# Side-chain choices in a minibinder against dopa 4,5-dioxygenase

The target was dopa 4,5-dioxygenase from Dikarya.

Target sequence: MADPSLYTYPSPLQGYENLEPLPNEFSDDGKSFANPPSKTKSESYNTFVSPITNDRRGGFDIHIYYLQTDNDETKFAHALWERIRREFPELRIYRVWDKPIGPHPLAMFEVNVFTPEQFGAFIPWLVINRGPLSALIHPNTDEPERDHTQRATWMGQPLPLTLKMFKKRQ

Starting binder sequence: GIDDLFAVFSSGAPAEELDAALSEINVIGADYIDIMNERLKRALAYVERRLAEGPDAEEAEKLQDAKDAIEFLLGYYRR

Backbone model:
């Protein structure tokens, strides 16, 4: 069972508490809000920002799961794996495991993304093209248990991960 | 116990017995996180020595699969 303390959060406004209130003006469509312009875009467009470490695995891991005893899912997973290699050769992709390994409860393969541009292209593509398969999206930070729980995002049916290996050693 | 599972990585056992042991280690190894890093490093060294001995293609394939699995698990237990 996941540690409840992993689900405590800083305010999204941490660091912004002393700024002037934003205006409540609508855009030309009369429904969306008009945002004050900024001289610069968010750094989040250029790189994955803290707490993401941007180490050798990149900013995010994507694990795409399949039931290895199901012939149709297995065939689909291998086809998807090949298609990702053809569409996104710049992404790091690992072997298709044919059994559960590590924290992963089903057979899966892993893709790493390194930049916001790669993430912004790959994730919507995967939403459309993943078929019946579930996928886990998690960042890479110095807090691996939080990365696989509170910070995890799932496409399709979420799966129970083995979390014990993320605990600190005594 | 888990030490018995890792003992196959010092016994000269056939490569297919290594895969069976790693499957069981995968299931129970999270309960032994304080020793897993050391044990996996020793298992890796054993498999690398076996590969360097020039095994036939079938044994080499199984040894390479074991190496890949050990390296994958080390990514989780080195933390």
């Amino acid at each position: 069972m996941a540690d409840p303390s992993l689900y405590t959060y800083p305010s999204p406004l941490q660091g912004y508490e002393n700024l002037e209130p934003l205006p409540n003006e609508f855009s030309d469509d009369g429904k969306s809000f008009a945002n004050p312009p900024s001289k610069t875009k968010s750094e989040s467009y250029n790189t994955f920002v803290s707490p993401i470490t941007n180490d050798r695995r990149g900013g995010f891991d994507i694990h795409i799961y399949y039931l290895q005893t199901d012939n149709d899912e297995t065939k689909f997973a291998h086809a998807l794996w090949e298609r990702i290699r053809r569409e996104f050769p710049e992404l790091r992709i690992y072997r298709v495991w044919d059994k559960p390994i590590g924290p992963h409860p089903l057979a899966m393969f892993e893709v790493n993304v390194f930049t916001p541009e790669q993430f912004g292209a790959f994730i919507p593509w995967l939403v459309i093209n993943r078929g019946p398969l579930s996928a886990l999206i998690h960042p890479n930070t110095d807090e691996p248990e939080r990365d696989h729980t509170q910070r995890a995002t799932w496409m399709g049916q979420p799966l129970p991960l083995t979390l014990k290996m993320f605990k600190k050693r005594q | 116990g888990i030490d018995d599972l890792f003992a196959v990585f010092s016994s000269g056992a056939p490569a297919e017995e290594l895969d069976a042991a790693l499957s069981e280690i995968n299931v129970i190894g999270a309960d032994y996180i304080d020793i897993m890093n050391e044990r996996l490093k020793r298992a890796l060294a054993y498999v690398e020595r076996r590969l360097a001995e020039g095994p036939d293609a079938e044994e080499a394939e199984k040894l390479q699969d074991a190496k890949d699995a050990i390296e994958f698990l080390l990514g989780y237990y080195r933390r």

All structures and changes in binding described here were predicted by computer, and none was measured experimentally.

## Binder helices 3 and 4

Trial 1 changed binder aspartate 65 to tyrosine and was predicted to boost binding. On helix 4, Asp65 had formed a salt bridge with target Arg95. The tyrosine instead lay against target Arg95, Trp97 and Asp98, and hydrogen-bonded to both the side chain and backbone of Asp98. A close approach between the like charges of binder Arg79 and target Arg57 also disappeared. A broad ring with a polar tip probably suited this loop better than a lone charge. The variant became the incumbent, the design on which further substitutions were made and against which they were judged.

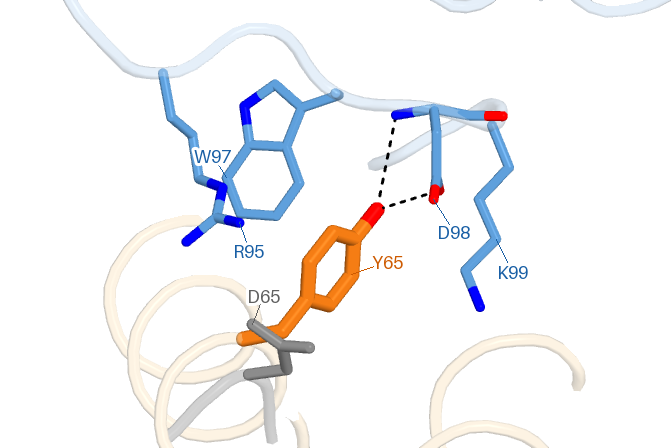
Binder aspartate 65 to tyrosine, with the old side chain in gray, the new one in orange, and target Arg95, Trp97, Asp98 and Lys99 in blue. These views use one predicted model apiece and draw its polar contacts as dashes; the text counts only contacts that most of the models share.

In trial 2, changing binder isoleucine 33 to threonine greatly diminished predicted binding. Ile33, on helix 3, had rested against target Met165, whereas the variant could not be placed reliably on the target. Threonine is smaller and more polar, so it may have been a poor partner for the methionine.

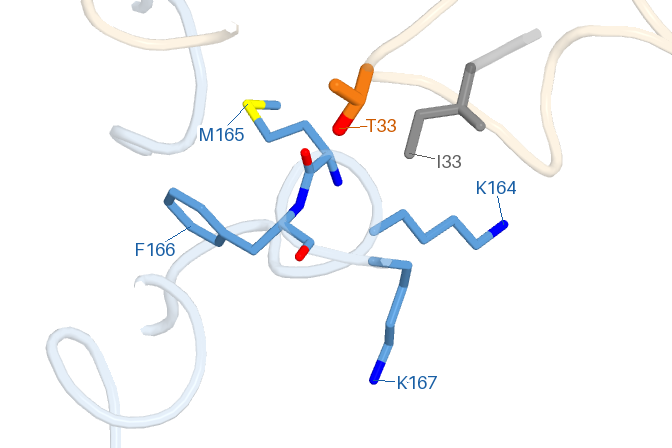
Binder isoleucine 33 to threonine, overlaid on the earlier design's pose near target Lys164, Met165, Phe166 and Lys167.

Trial 3 took binder phenylalanine 72 to tryptophan, which was predicted to diminish binding sharply. From helix 4, Phe72 had nestled among target Trp97, Ile101, His104 and Met108. No dependable arrangement of the complex emerged with tryptophan. A plausible reading is that the pocket accommodated a single ring but not the wider indole.

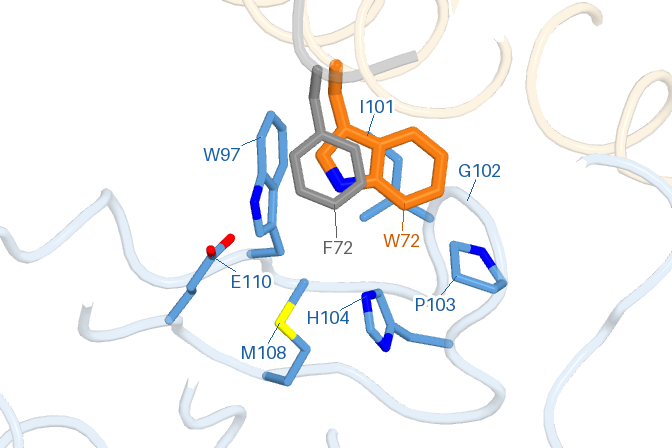
Binder phenylalanine 72 to tryptophan, superimposed on the earlier pose among target residues including Trp97, Ile101, His104 and Met108.

## Around target Lys99 and Arg169

Changing binder serine 23 to aspartate in trial 4 boosted predicted binding. Ser23, on helix 2, had hydrogen-bonded to target Lys99, and the aspartate both pressed against that lysine and formed a salt bridge with it. Binder Ala30 also gained contact with target Met165. The benefit probably came from giving the lysine an oppositely charged partner at close range. Asp23 joined Tyr65 in the incumbent.

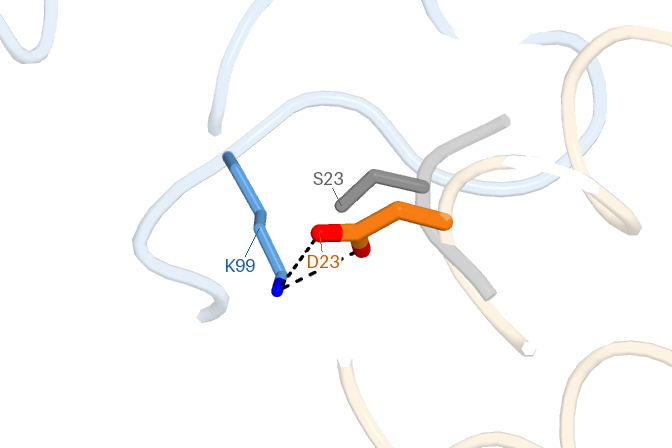
Binder serine 23 to aspartate, beside target Lys99.

Trial 5, binder aspartate 34 to serine, was predicted to diminish binding severely. Asp34, on helix 3, had only grazed target Arg169, yet the variant's position on the target became uncertain. So slight a contact did not explain the result, although longer-range attraction or an effect on the helix may have mattered.

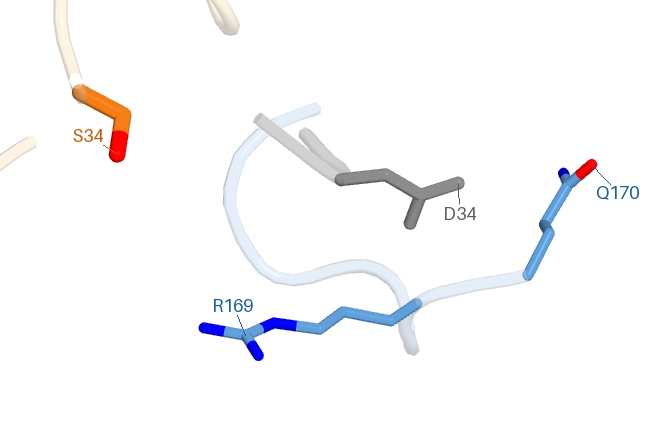
Binder aspartate 34 to serine, laid over the earlier pose near target Arg169 and Gln170.

## The patch around target Trp97

Trial 6 changed binder alanine 69 to leucine, and predicted binding was greatly diminished. Ala69, on helix 4, had sat against target Trp97. Leucine kept that contact and reached target Ile101 as well, but helix 2 lost ground: binder Asp19 gave up its salt bridge to target Lys99, Asp23 its packing against the same lysine, and Ala30 its contact with target Met165. The larger side chain may have acted as a wedge, adding local contact while shifting the rest of the binder.

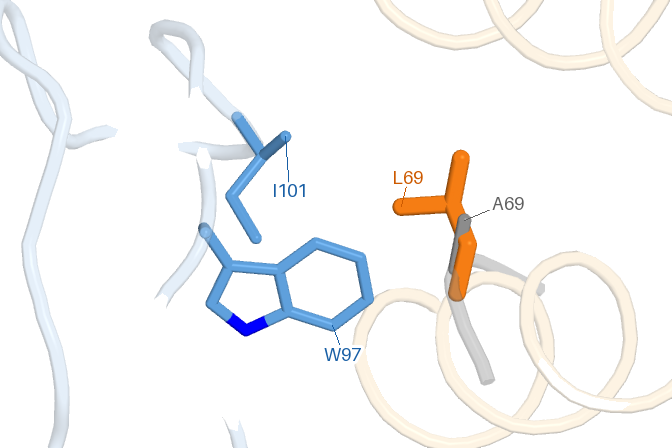
Binder alanine 69 to leucine, next to target Trp97 and Ile101.

In trial 7, taking binder tyrosine 65 to glutamate was predicted to diminish binding by a wide margin. In the incumbent, Tyr65 lay along target Arg95, Trp97 and Lys99 and hydrogen-bonded to Asp98. Glutamate found no lasting partner, and binder Asp68 stopped packing against target Arg95, although binder Ile33 picked up contact with target Met165. Even with basic residues nearby, a flexible acid apparently could not stand in for tyrosine.

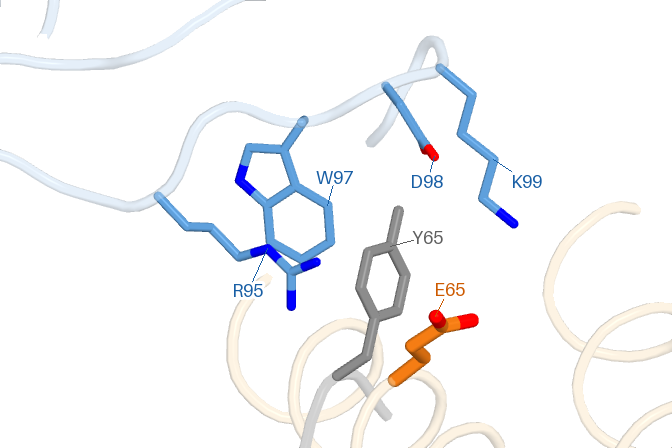
Binder tyrosine 65 to glutamate, with target Arg95, Trp97, Asp98 and Lys99.

Trial 8 changed binder tyrosine 65 to phenylalanine, which steeply diminished predicted binding. The variant had no trustworthy placement from which to read contacts. Phenylalanine lacks only the hydroxyl, however, so the comparison suggested that a ring alone was insufficient and that the hydrogen bond to target Asp98 mattered. The incumbent kept Tyr65.

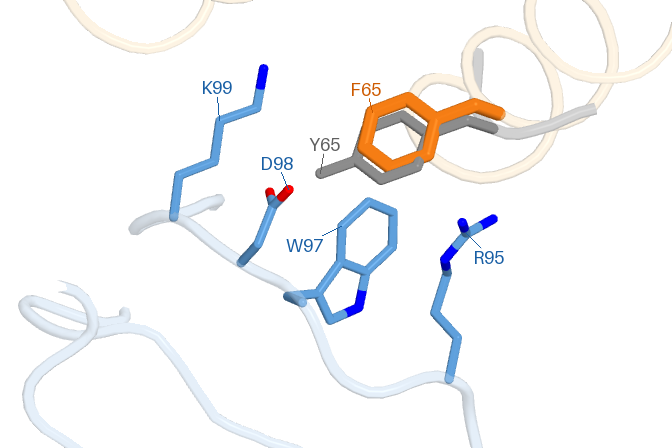
Binder tyrosine 65 to phenylalanine, alongside target Arg95, Trp97, Asp98 and Lys99.

## Binder helix 2 and the periphery

With binder aspartate 19 changed to isoleucine, trial 9 was predicted to boost binding. Asp19 had formed a salt bridge with target Lys99, which the isoleucine merely brushed, so the contacts did not account for the gain. Perhaps binder Asp23 already satisfied the lysine, and removing a second acid one helical turn away eased repulsion within helix 2. Ile19 was carried forward with Asp23 and Tyr65.

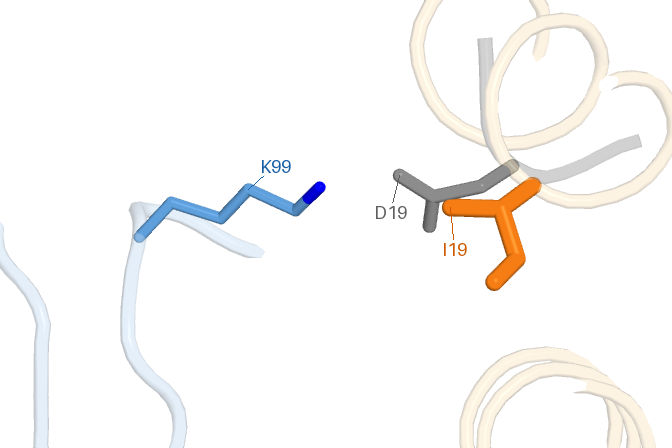
Binder aspartate 19 to isoleucine, near target Lys99.

Trial 10 took binder alanine 30 to phenylalanine and diminished predicted binding. Ala30 had touched both Lys164 and Met165 of the target, but the ring met only Lys164. Farther off, binder Tyr65 lost its packing against target Lys99. A small side chain seemed to let helix 2 settle more closely against the target.

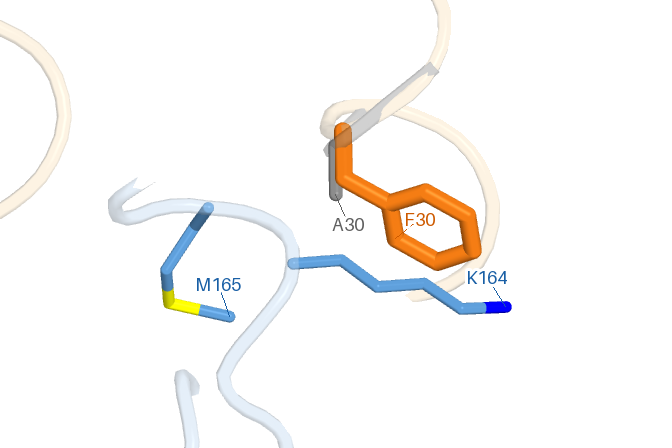
Binder alanine 30 to phenylalanine, beside target Lys164 and Met165.

The substitution in trial 11, binder arginine 78 to glutamate, left predicted binding essentially unchanged. At the end of helix 4, Arg78 had made no persistent contact with the target, and glutamate only just reached target Arg169. Opposite charges probably counted for little at such an exposed edge, where water screens them. The substitution was not kept.

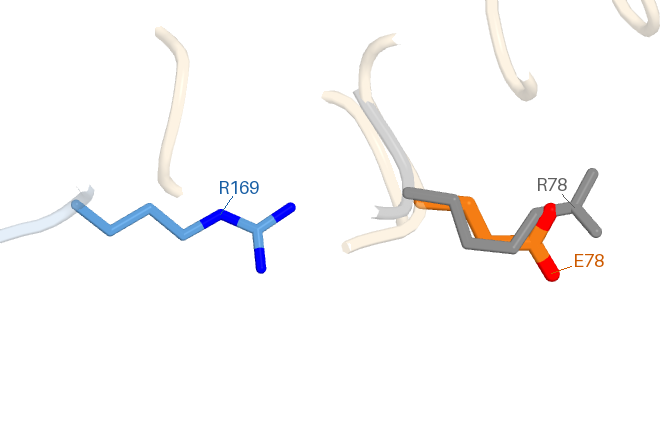
Binder arginine 78 to glutamate, with target Arg169.

In trial 12, changing binder asparagine 26 to tryptophan was predicted to diminish binding strongly. Asn26, on helix 2, had leaned on target Ile101 and hydrogen-bonded to the backbone of Gly102. Tryptophan contacted target Lys99 and Ile101 but lacked that bond, and binder Tyr76 lost contact with target Met165. The extra nonpolar surface apparently could not replace a compact amide matched to the loop's backbone.

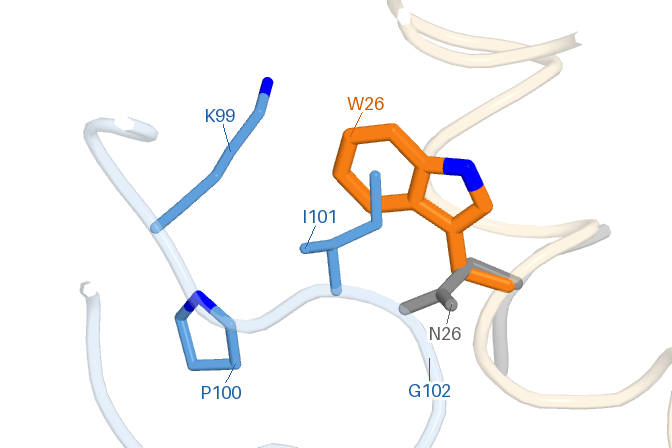
Binder asparagine 26 to tryptophan, by target Lys99, Pro100, Ile101 and Gly102.

Trial 13, binder asparagine 37 to proline, made no appreciable difference to predicted binding. Neither residue engaged the target consistently from this site on helix 3. Proline often disturbs helices, but any such cost was not evident here, and the incumbent retained Asn37.

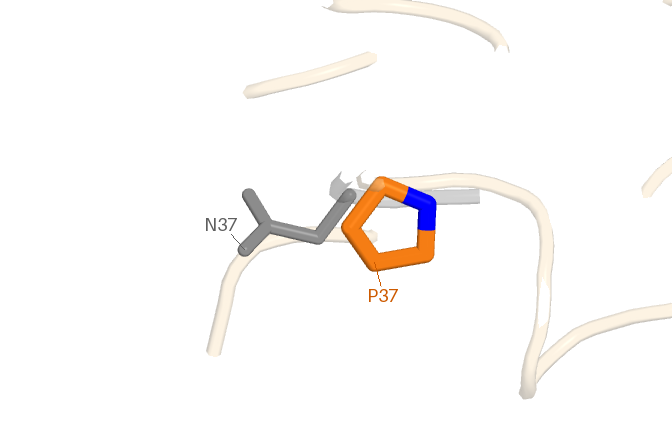
Binder asparagine 37 to proline, with no target residue near enough to be drawn.

## The surface around target His104 and Met165

Trial 14 changed binder tyrosine 77 to isoleucine, greatly diminishing predicted binding. Tyr77 had extended from helix 4 to target Met165, whereas isoleucine held no stable contact with the target. A new salt bridge between binder Asp34 and target Arg169 did not compensate. The position seemed to need the reach or flat face of the ring, beyond simple hydrophobicity.

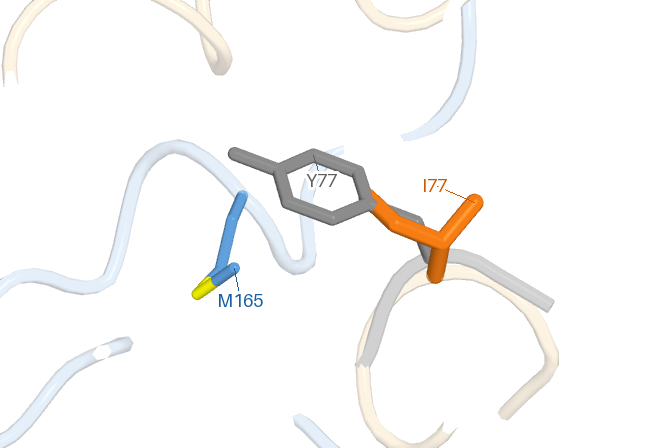
Binder tyrosine 77 to isoleucine, near target Met165.

Taking binder tyrosine 76 to histidine in trial 15 was predicted to diminish binding. Histidine preserved the packing against target Pro103, Met165 and Phe166 but lost the hydrogen bond to His104. The backbones of binder Arg78 and Arg79 gained hydrogen bonds to target Arg169, without making up the difference. The shorter side chain probably could not put a polar group where the tyrosine hydroxyl had been.

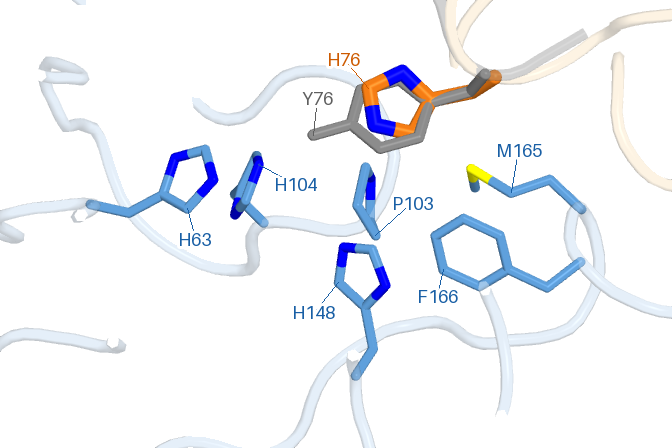
Binder tyrosine 76 to histidine, among target His63, Pro103, His104, His148, Met165 and Phe166.

Trial 16 changed binder phenylalanine 72 to tyrosine, and predicted binding stayed about level. The ring kept its contacts with target Trp97, Ile101, His104 and Met108, while hydrogen bonds formed to His104 and Glu110. Binder Leu73 also came against target Ile101. The new bonds may only have repaid the cost of stripping water from the hydroxyl. Phe72 remained in the incumbent.

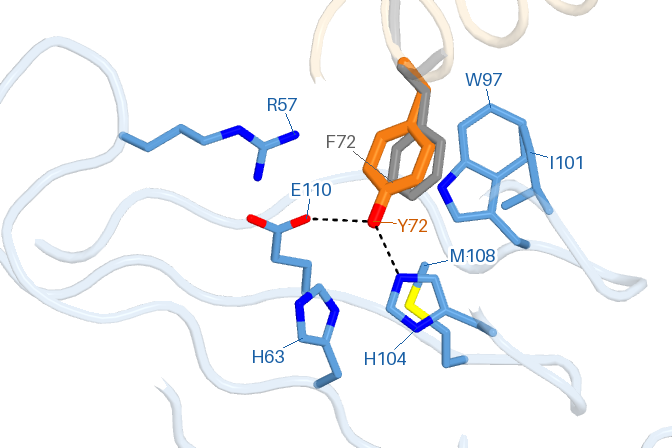
Binder phenylalanine 72 to tyrosine, with target residues including Trp97, Ile101, His104, Met108 and Glu110.

## The interface as a whole

The best design was the variant from trial 9, which combined aspartate 19 to isoleucine, serine 23 to aspartate and aspartate 65 to tyrosine. Together, these substitutions were predicted to boost binding greatly over the start, and the interface was modelled with confidence.

Final binder sequence: GIDDLFAVFSSGAPAEELIAALDEINVIGADYIDIMNERLKRALAYVERRLAEGPDAEEAEKLQYAKDAIEFLLGYYRR

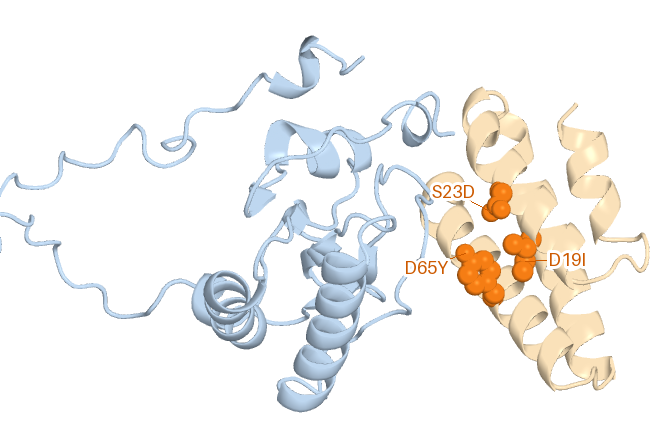
The whole final complex, with the target in pale blue, the binder in pale orange and the side chains that differ from the start as orange spheres.

The predictions favored a binder that presented aromatic side chains along helix 4. Position 65 did best with tyrosine, whose ring covered target Trp97 and Lys99 while its hydroxyl reached Asp98. Position 72 accepted phenylalanine or tyrosine in the pocket beside target Ile101 and Met108. Tyrosine was preferred at 76, where it bonded to target His104, and at 77, where it reached target Met165.

On helix 2, the predictions favored aspartate at 23 opposite target Lys99, isoleucine over a second acid at 19, and asparagine at 26 against the backbone of target Gly102. Helix 3 fared better with its hydrophobic Ile33 and acidic Asp34, although neither was a prominent contact in the final complex. Binder Asp31 and Asp68 formed salt bridges with target Lys164 and Arg95, respectively, but were never varied.

The predictions argued against enlarging the binder's alanines at 30 and 69, placing tryptophan at 26 or 72, and giving up the hydrogen-bonding groups at 26, 65 and 76. Substitutions at the peripheral positions 37 and 78 mattered little. Across this interface, predicted binding appeared to depend more on the fit of each side chain and the placement of its polar atoms than on added bulk.